User: What chemical problem does this site on the DUF2141 domain-containing protein pose?

Expert: It is mostly loops, mixing exposed hydrophobic side chains with backbone polar groups and charges. A binder has to cover the greasy parts while satisfying the polar ones. All structures and binding effects here are computed, not measured.

Target: MKKSILSILLLGVSYFTNAQQVKTNVDVYNVQKGKGTVVLNVYDKKENFLKRACFTKVQKVNQETMKFQIDLPRGTYAITVFQDLDTNGKLNSNWLGMPKEPVGNSTNFLPDGGAPTFRDCAVYILNNDATIKINLY

Starting minibinder: QERRREYALRFYRRNRELFERLATDDGVRGMSPEQRREFIEILRFLIYFYPDIIPPEYQRFLERFARQ

This is the structural model for those sequences.
Amino acid sequence: MKKSILSILLLGVSYFTNAQQVKTNVDVYNVQKGKGTVVLNVYDKKENFLKRACFTKVQKVNQETMKFQIDLPRGTYAITVFQDLDTNGKLNSNWLGMPKEPVGNSTNFLPDGGAPTFRDCAVYILNNDATIKINLY
Amino acid sequence: QERRREYALRFYRRNRELFERLATDDGVRGMSPEQRREFIEILRFLIYFYPDIIPPEYQRFLERFARQ
Repeated sequence: MKKSILSILLLGVSYFTNAQQVKTNVDVYNVQKGKGTVVLNVYDKKENFLKRACFTKVQKVNQETMKFQIDLPRGTYAITVFQDLDTNGKLNSNWLGMPKEPVGNSTNFLPDGGAPTFRDCAVYILNNDATIKINLY
Repeated sequence: QERRREYALRFYRRNRELFERLATDDGVRGMSPEQRREFIEILRFLIYFYPDIIPPEYQRFLERFARQ
């Protein structure tokens, strides 16, 4: 009886910890139908941008619009997405440095012929169940 | 598609001198067959969508080296 009450309290604490996270929907458009996966990377720090994601989610392509749901604490993040057409786990670029695979980011920033910065892609995750729309190019 | 076209144009403008060096006899000799195919593919894309912006010497280059 008393031990069961304590177990309920421990579950409640775990539940509160999860409730601190905000559910965010990410809808990815212009996905090429067919083979491959869509790789979603989340970055929480400028120095890790495009080097070490704090969170990664991968889904096999099944339609031209792919939907992701992620749980993150409130804060500032940069989200990047690419379609990994050959499933090698990496964004393929040609020898001149242009991406060969569809790419996108959380602000839909279009780089000036290079890679975006963390600041270019930064969004504030605040409200539960908000949706970020990313258009691959 | 539109954003991909604009990105390609921005890439060209950012790398204009490199394109000038690559689109020469010496540039072609310095490229592997794979590198040349990728460069030609980019040029064809740019010329098709931006014929009024891309200098006409690139079309002449393609006619010489992008056979067929």

Mutations are always in the binder, and residues numbered above 68 belong to the target.

User: The first candidate carries R10→E, F11→M and I42→V. R10 hydrogen-bonds to the L110 and P111 backbone and touches D112, F11 contacts L96, M98 and G113, and I42 meets M98. Is affinity expected to increase?

Expert: No, a large decrease is expected, with no reliable pose. Glutamate near D112 may be repelled, though any of the mutations could contribute.

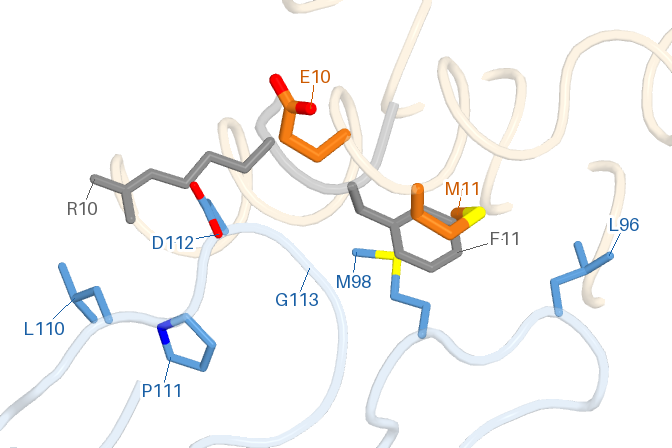
F11→M and R10→E near L96, M98, L110 and D112, with old side chains gray, new ones orange and target residues blue. Only one of the repeated predictions is pictured each time, with dashes for its possible hydrogen bonds; a bond that most other predictions lack is treated as absent in the text.

User: Would R10→P with E38→D help or hurt? Besides R10's backbone bonds, this involves E38, which touches N94, hydrogen-bonds to W95's backbone and pairs with K100.

Expert: Hurt badly, the prediction says, leaving the pose uncertain. Proline probably disrupts helix 1, and aspartate has less reach.

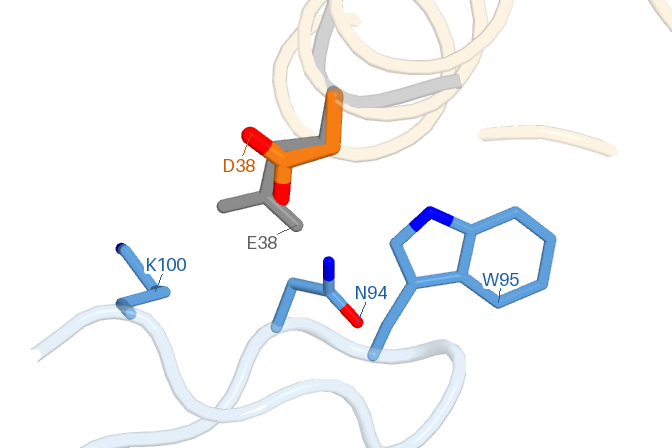
E38→D laid onto the earlier pose, beside N94, W95 and K100.

User: Do F11→L, L18→M and F39→Y strengthen binding? F11 lies against L96 and M98, L18 grazes L96, and F39 grazes W95 and L96.

Expert: No, predicted binding gets much weaker, without a dependable pose. Losing F11's ring is one possible cause.

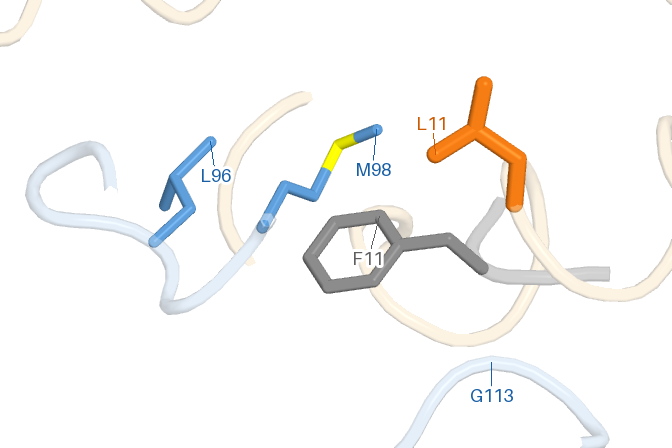
F11→L laid onto the earlier pose, near L96, M98 and G113.

User: E6 rests on L110, and A8 brushes M98. Do E6→K and A8→T undermine the current lead, still the starting design?

Expert: No, they are predicted to build on it, and this becomes the current lead. Both positions keep their contacts. R14 gains D112, while Y7 and R10 lose hydrogen bonds to G114 and P111 respectively. Added positive charge may suit D112, but the contacts give no clear explanation.

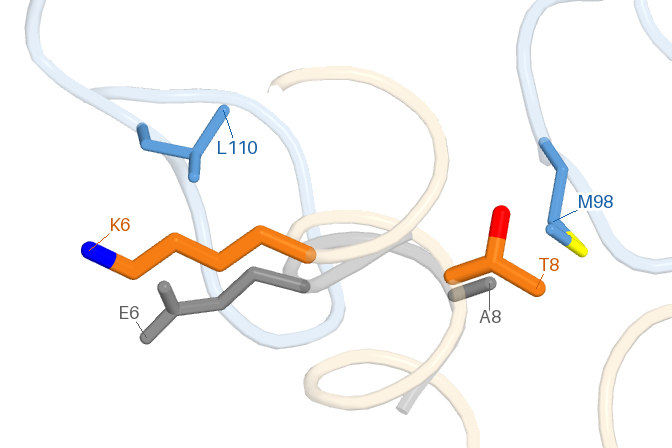
E6→K and A8→T with L110 and M98.

User: Are L18→M and E38→Y bad news? L18 skims L96, while E38 contacts N94, W95 and K100.

Expert: Yes, predicted binding falls. Both new residues reach L96 and Y38 hydrogen-bonds to N94, but position 38 loses W95 and K100, and Q35 loses its backbone bond to W95. A weaker hold on that tryptophan may outweigh the gains.

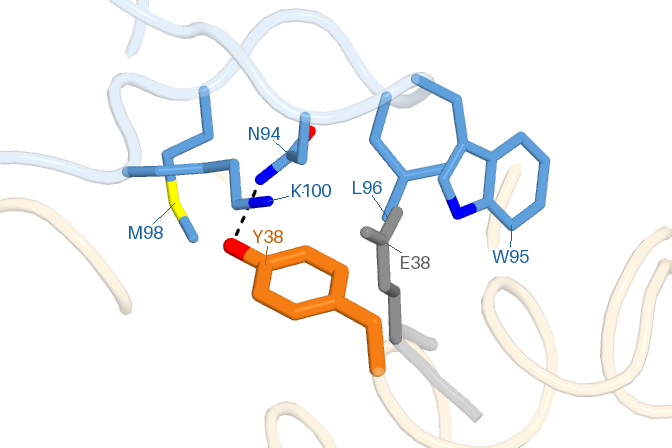
E38→Y among N94, W95, L96 and K100.

User: Q1 hydrogen-bonds to L136's backbone, and F11 covers L96, M98 and G113. Should Q1→N with F11→Y raise affinity?

Expert: Yes, an increase is expected, and both carry forward. N1 keeps its bond, while Y11 stays on M98 and hydrogen-bonds to L96's backbone. Adding a polar contact while retaining the ring may help.

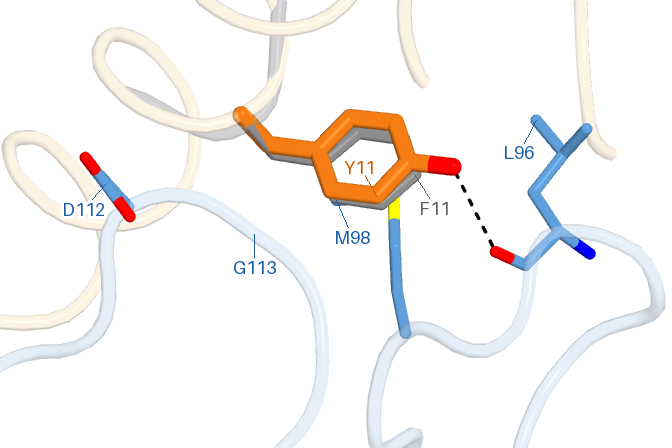
F11→Y near L96, M98 and G113.

User: Would N1→S and F39→L help or hurt, given N1's bond to L136 and F39's light touch on W95 and L96?

Expert: Hurt, in the prediction. L39 settles against W95, but the shorter S1 loses the L136 bond, and Q35's bond to W95 disappears. Those losses may be responsible.

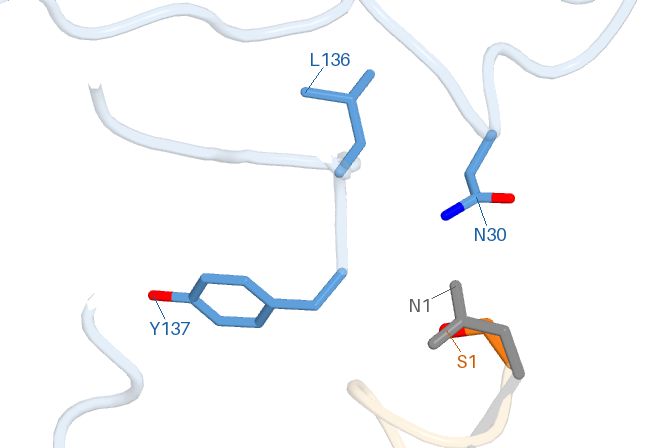
N1→S beside L136 and Y137.

User: Y11 engages L96 and M98, and R14 forms a salt bridge with D112. Do Y11→I and R14→Y strengthen binding?

Expert: No, modelled binding is far weaker. I11 retains only M98, and Y14 touches D112 without a charge to pair with it. R10 takes over the salt bridge, so losing the ring at 11 may matter more.

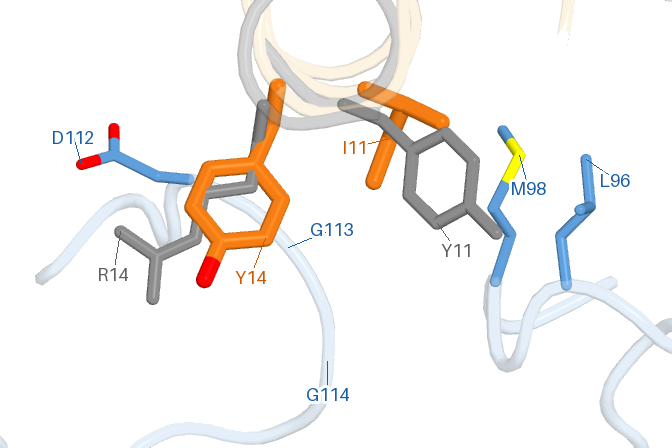
Y11→I and R14→Y near L96, M98 and D112.

User: Do R3→M, R10→T, E38→R and F39→L undermine the current lead? R3 bonds to the N108 and N135 backbone and R10 to L110's, E38 pairs with K100, and F39 skims W95 and L96.

Expert: Yes, severely, by prediction. M3 and T10 keep some packing but lose those hydrogen bonds, R38 puts positive charge beside K100, and L39 has no stable contact. Lost bonds and repulsion probably add up.

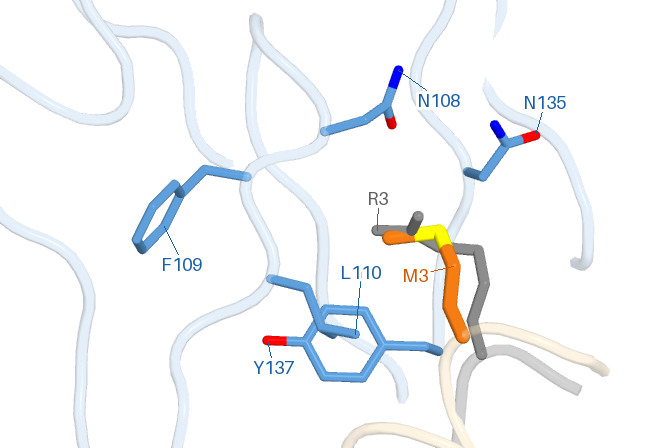
R3→M near N108, L110, N135 and Y137.

User: R14 pairs with D112, and Q35 lies against W95 with a backbone hydrogen bond. Are R14→K and Q35→D bad news?

Expert: Yes, weaker binding is predicted. D35 keeps its contacts, K14 touches D112 without the salt bridge, and I42 slips off M98. Aspartate may be a poor neighbor for tryptophan, but its effect isn't isolated.

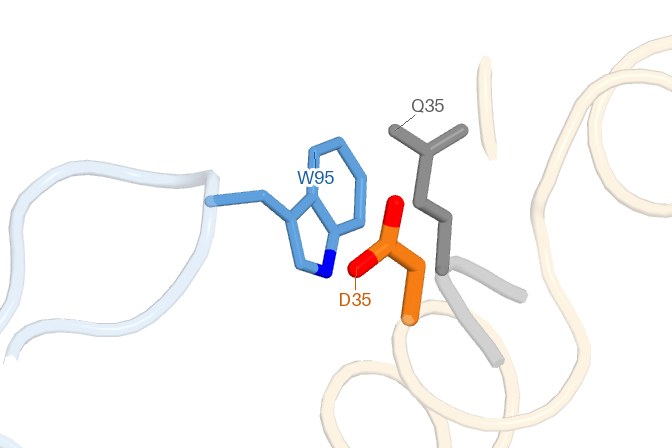
Q35→D beside W95.

User: Are R5→A, R14→K and E38→I expected to increase affinity? R5 has no lasting contact, R14 pairs with D112, and E38 meets N94, W95 and K100.

Expert: Yes, an increase is expected, making this the current lead. A5 stays clear of the target, and this time K14 keeps the salt bridge. I38 gives up K100 but still contacts N94 and W95, suggesting that hydrophobic packing can replace that charge pair.

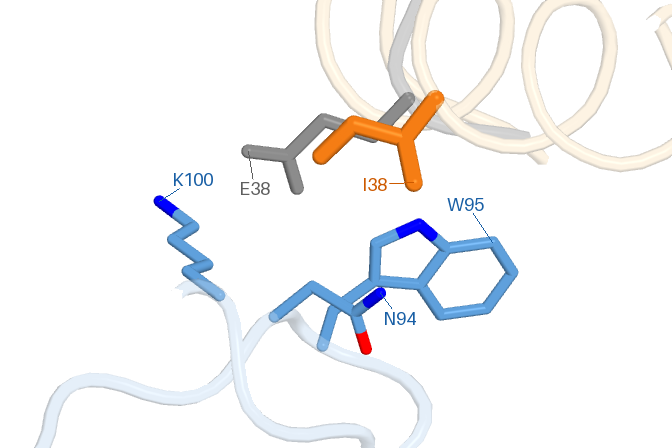
E38→I with N94, W95 and K100.

User: Would T8→I, L18→Y and I42→P help or hurt? T8 now rests on M98, L18 grazes L96, and I42 brushes N94, L96 and M98.

Expert: They are predicted to hurt greatly, and no convincing pose emerges. Proline may distort helix 3, which faces W95.

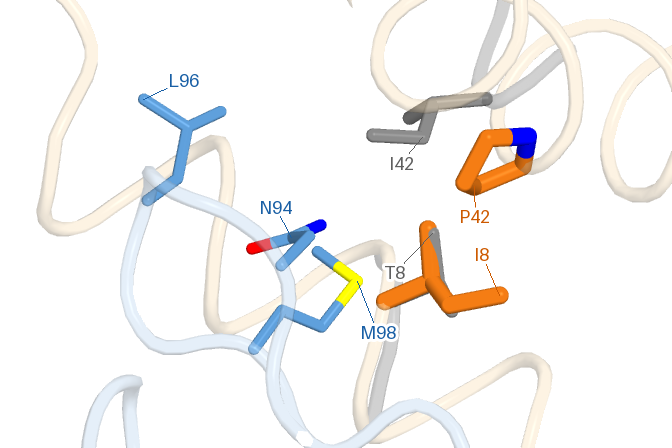
I42→P and T8→I near N94, L96 and M98.

User: Do R10→K, Y11→F, I38→V and I42→V strengthen binding? R10 bonds to L110 and Y11 to L96, I38 contacts N94 and W95, and I42 sits lightly at the interface.

Expert: Yes, predicted binding strengthens, and the current lead takes all four. K10 preserves the L110 bond, V38 keeps its neighbors, and V42 stays peripheral. F11 covers L96 and M98 without the hydrogen bond, so the hydroxyl seems dispensable. The contacts don't explain the gain.

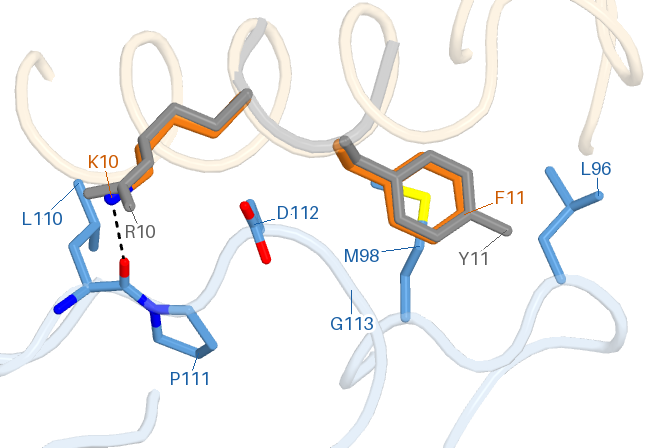
Y11→F and R10→K near L96, M98, L110 and D112.

User: F11 covers L96 and M98, L18 skims L96, and Q35 holds W95. Do F11→D, L18→A and Q35→G undermine the current lead?

Expert: Yes, the predicted loss is large, with no trustworthy pose. Aspartate likely suits that greasy patch poorly, and glycine may loosen helix 3.

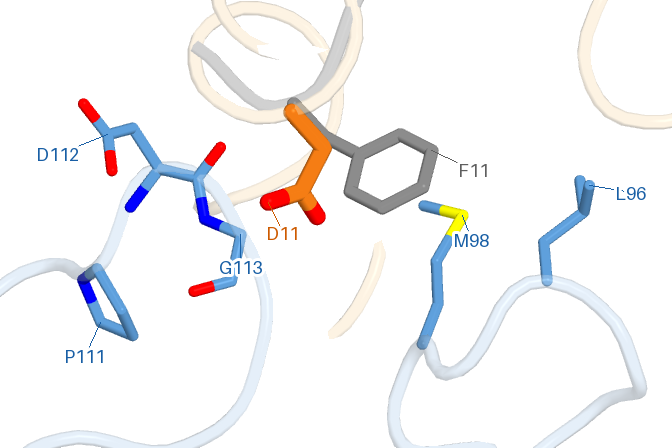
F11→D laid onto the earlier pose, near L96, M98 and D112.

User: Are Y7→L, F11→K and V38→I bad news? Y7 spans M98, P99, L110, P111 and Y137, F11 covers L96 and M98, and V38 meets N94 and W95.

Expert: Yes, very bad for predicted binding, and the pose is unresolved. An earlier lead tolerates I38, so removing both rings is the likelier cause.

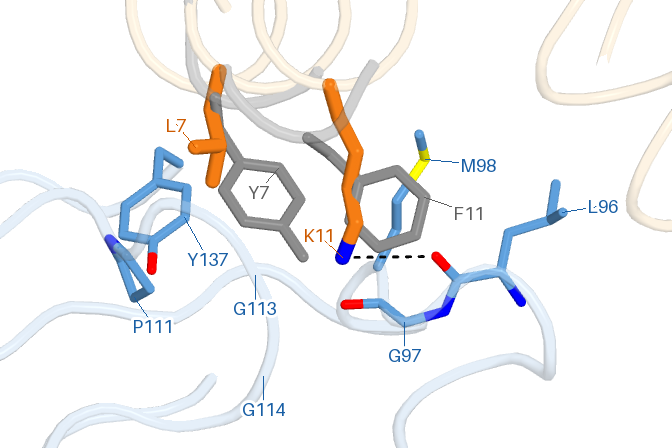
Y7→L and F11→K near L96, M98, P111 and Y137.

User: Should T8→V, K10→R, V38→E and R67→G increase affinity? T8 touches M98, K10 meets L110 and D112, V38 contacts N94 and W95, and R67 has no regular partner.

Expert: No, a large decrease is expected. Yet V8 and R10 keep the same contacts, G67 remains uninvolved, and E38 regains the W95 hydrogen bond and K100 salt bridge. The contacts leave the drop unexplained.

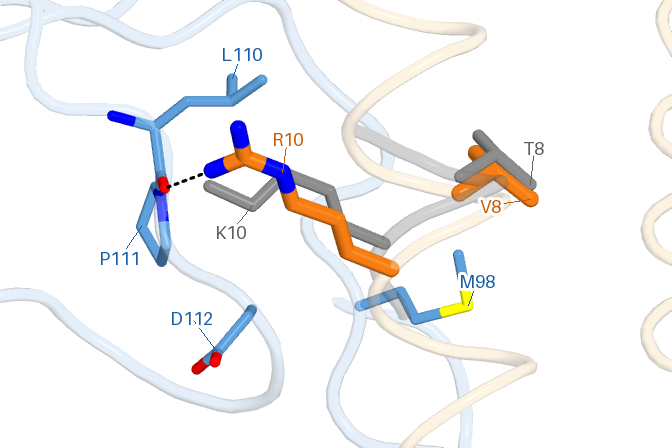
K10→R and T8→V with M98, L110 and D112.

User: Which design is best overall, and what does this target want?

Expert: The candidate that introduces R10→K, Y11→F, I38→V and I42→V is best, predicted to bind far better than the start, with a confident interface. It also inherits N1, A5, K6, T8 and K14.

Final sequence: NERRAKYTLKFYRKNRELFERLATDDGVRGMSPEQRRVFIEVLRFLIYFYPDIIPPEYQRFLERFARQ

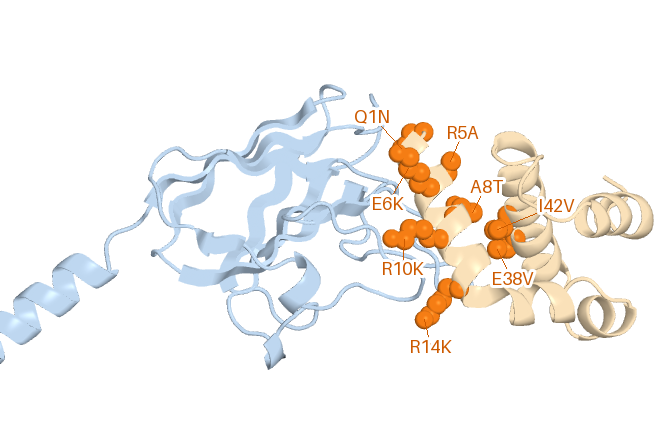
The final complex, with the target pale blue, the binder pale orange and side chains that differ from the start as orange spheres.

The predictions favor aromatic rings at binder positions 7 and 11, covering the patch around L96, M98 and P111. Every candidate without a ring at 11 fares far worse, though always alongside other mutations. Long, positive side chains suit the polar parts: R3 bonds to the N108 and N135 backbone, R4 to P99's and K10 to L110's, while K14 sits against D112. L22, M31, Q35 and a compact hydrophobic residue at 38 gather around W95.

They disfavor proline within the helices, short or acidic residues at 10, charge at 11, and tyrosine or arginine at 38. Because the mutations come in groups, these preferences remain inferences, and extra hydrogen bonds or salt bridges alone do not ensure better predicted binding.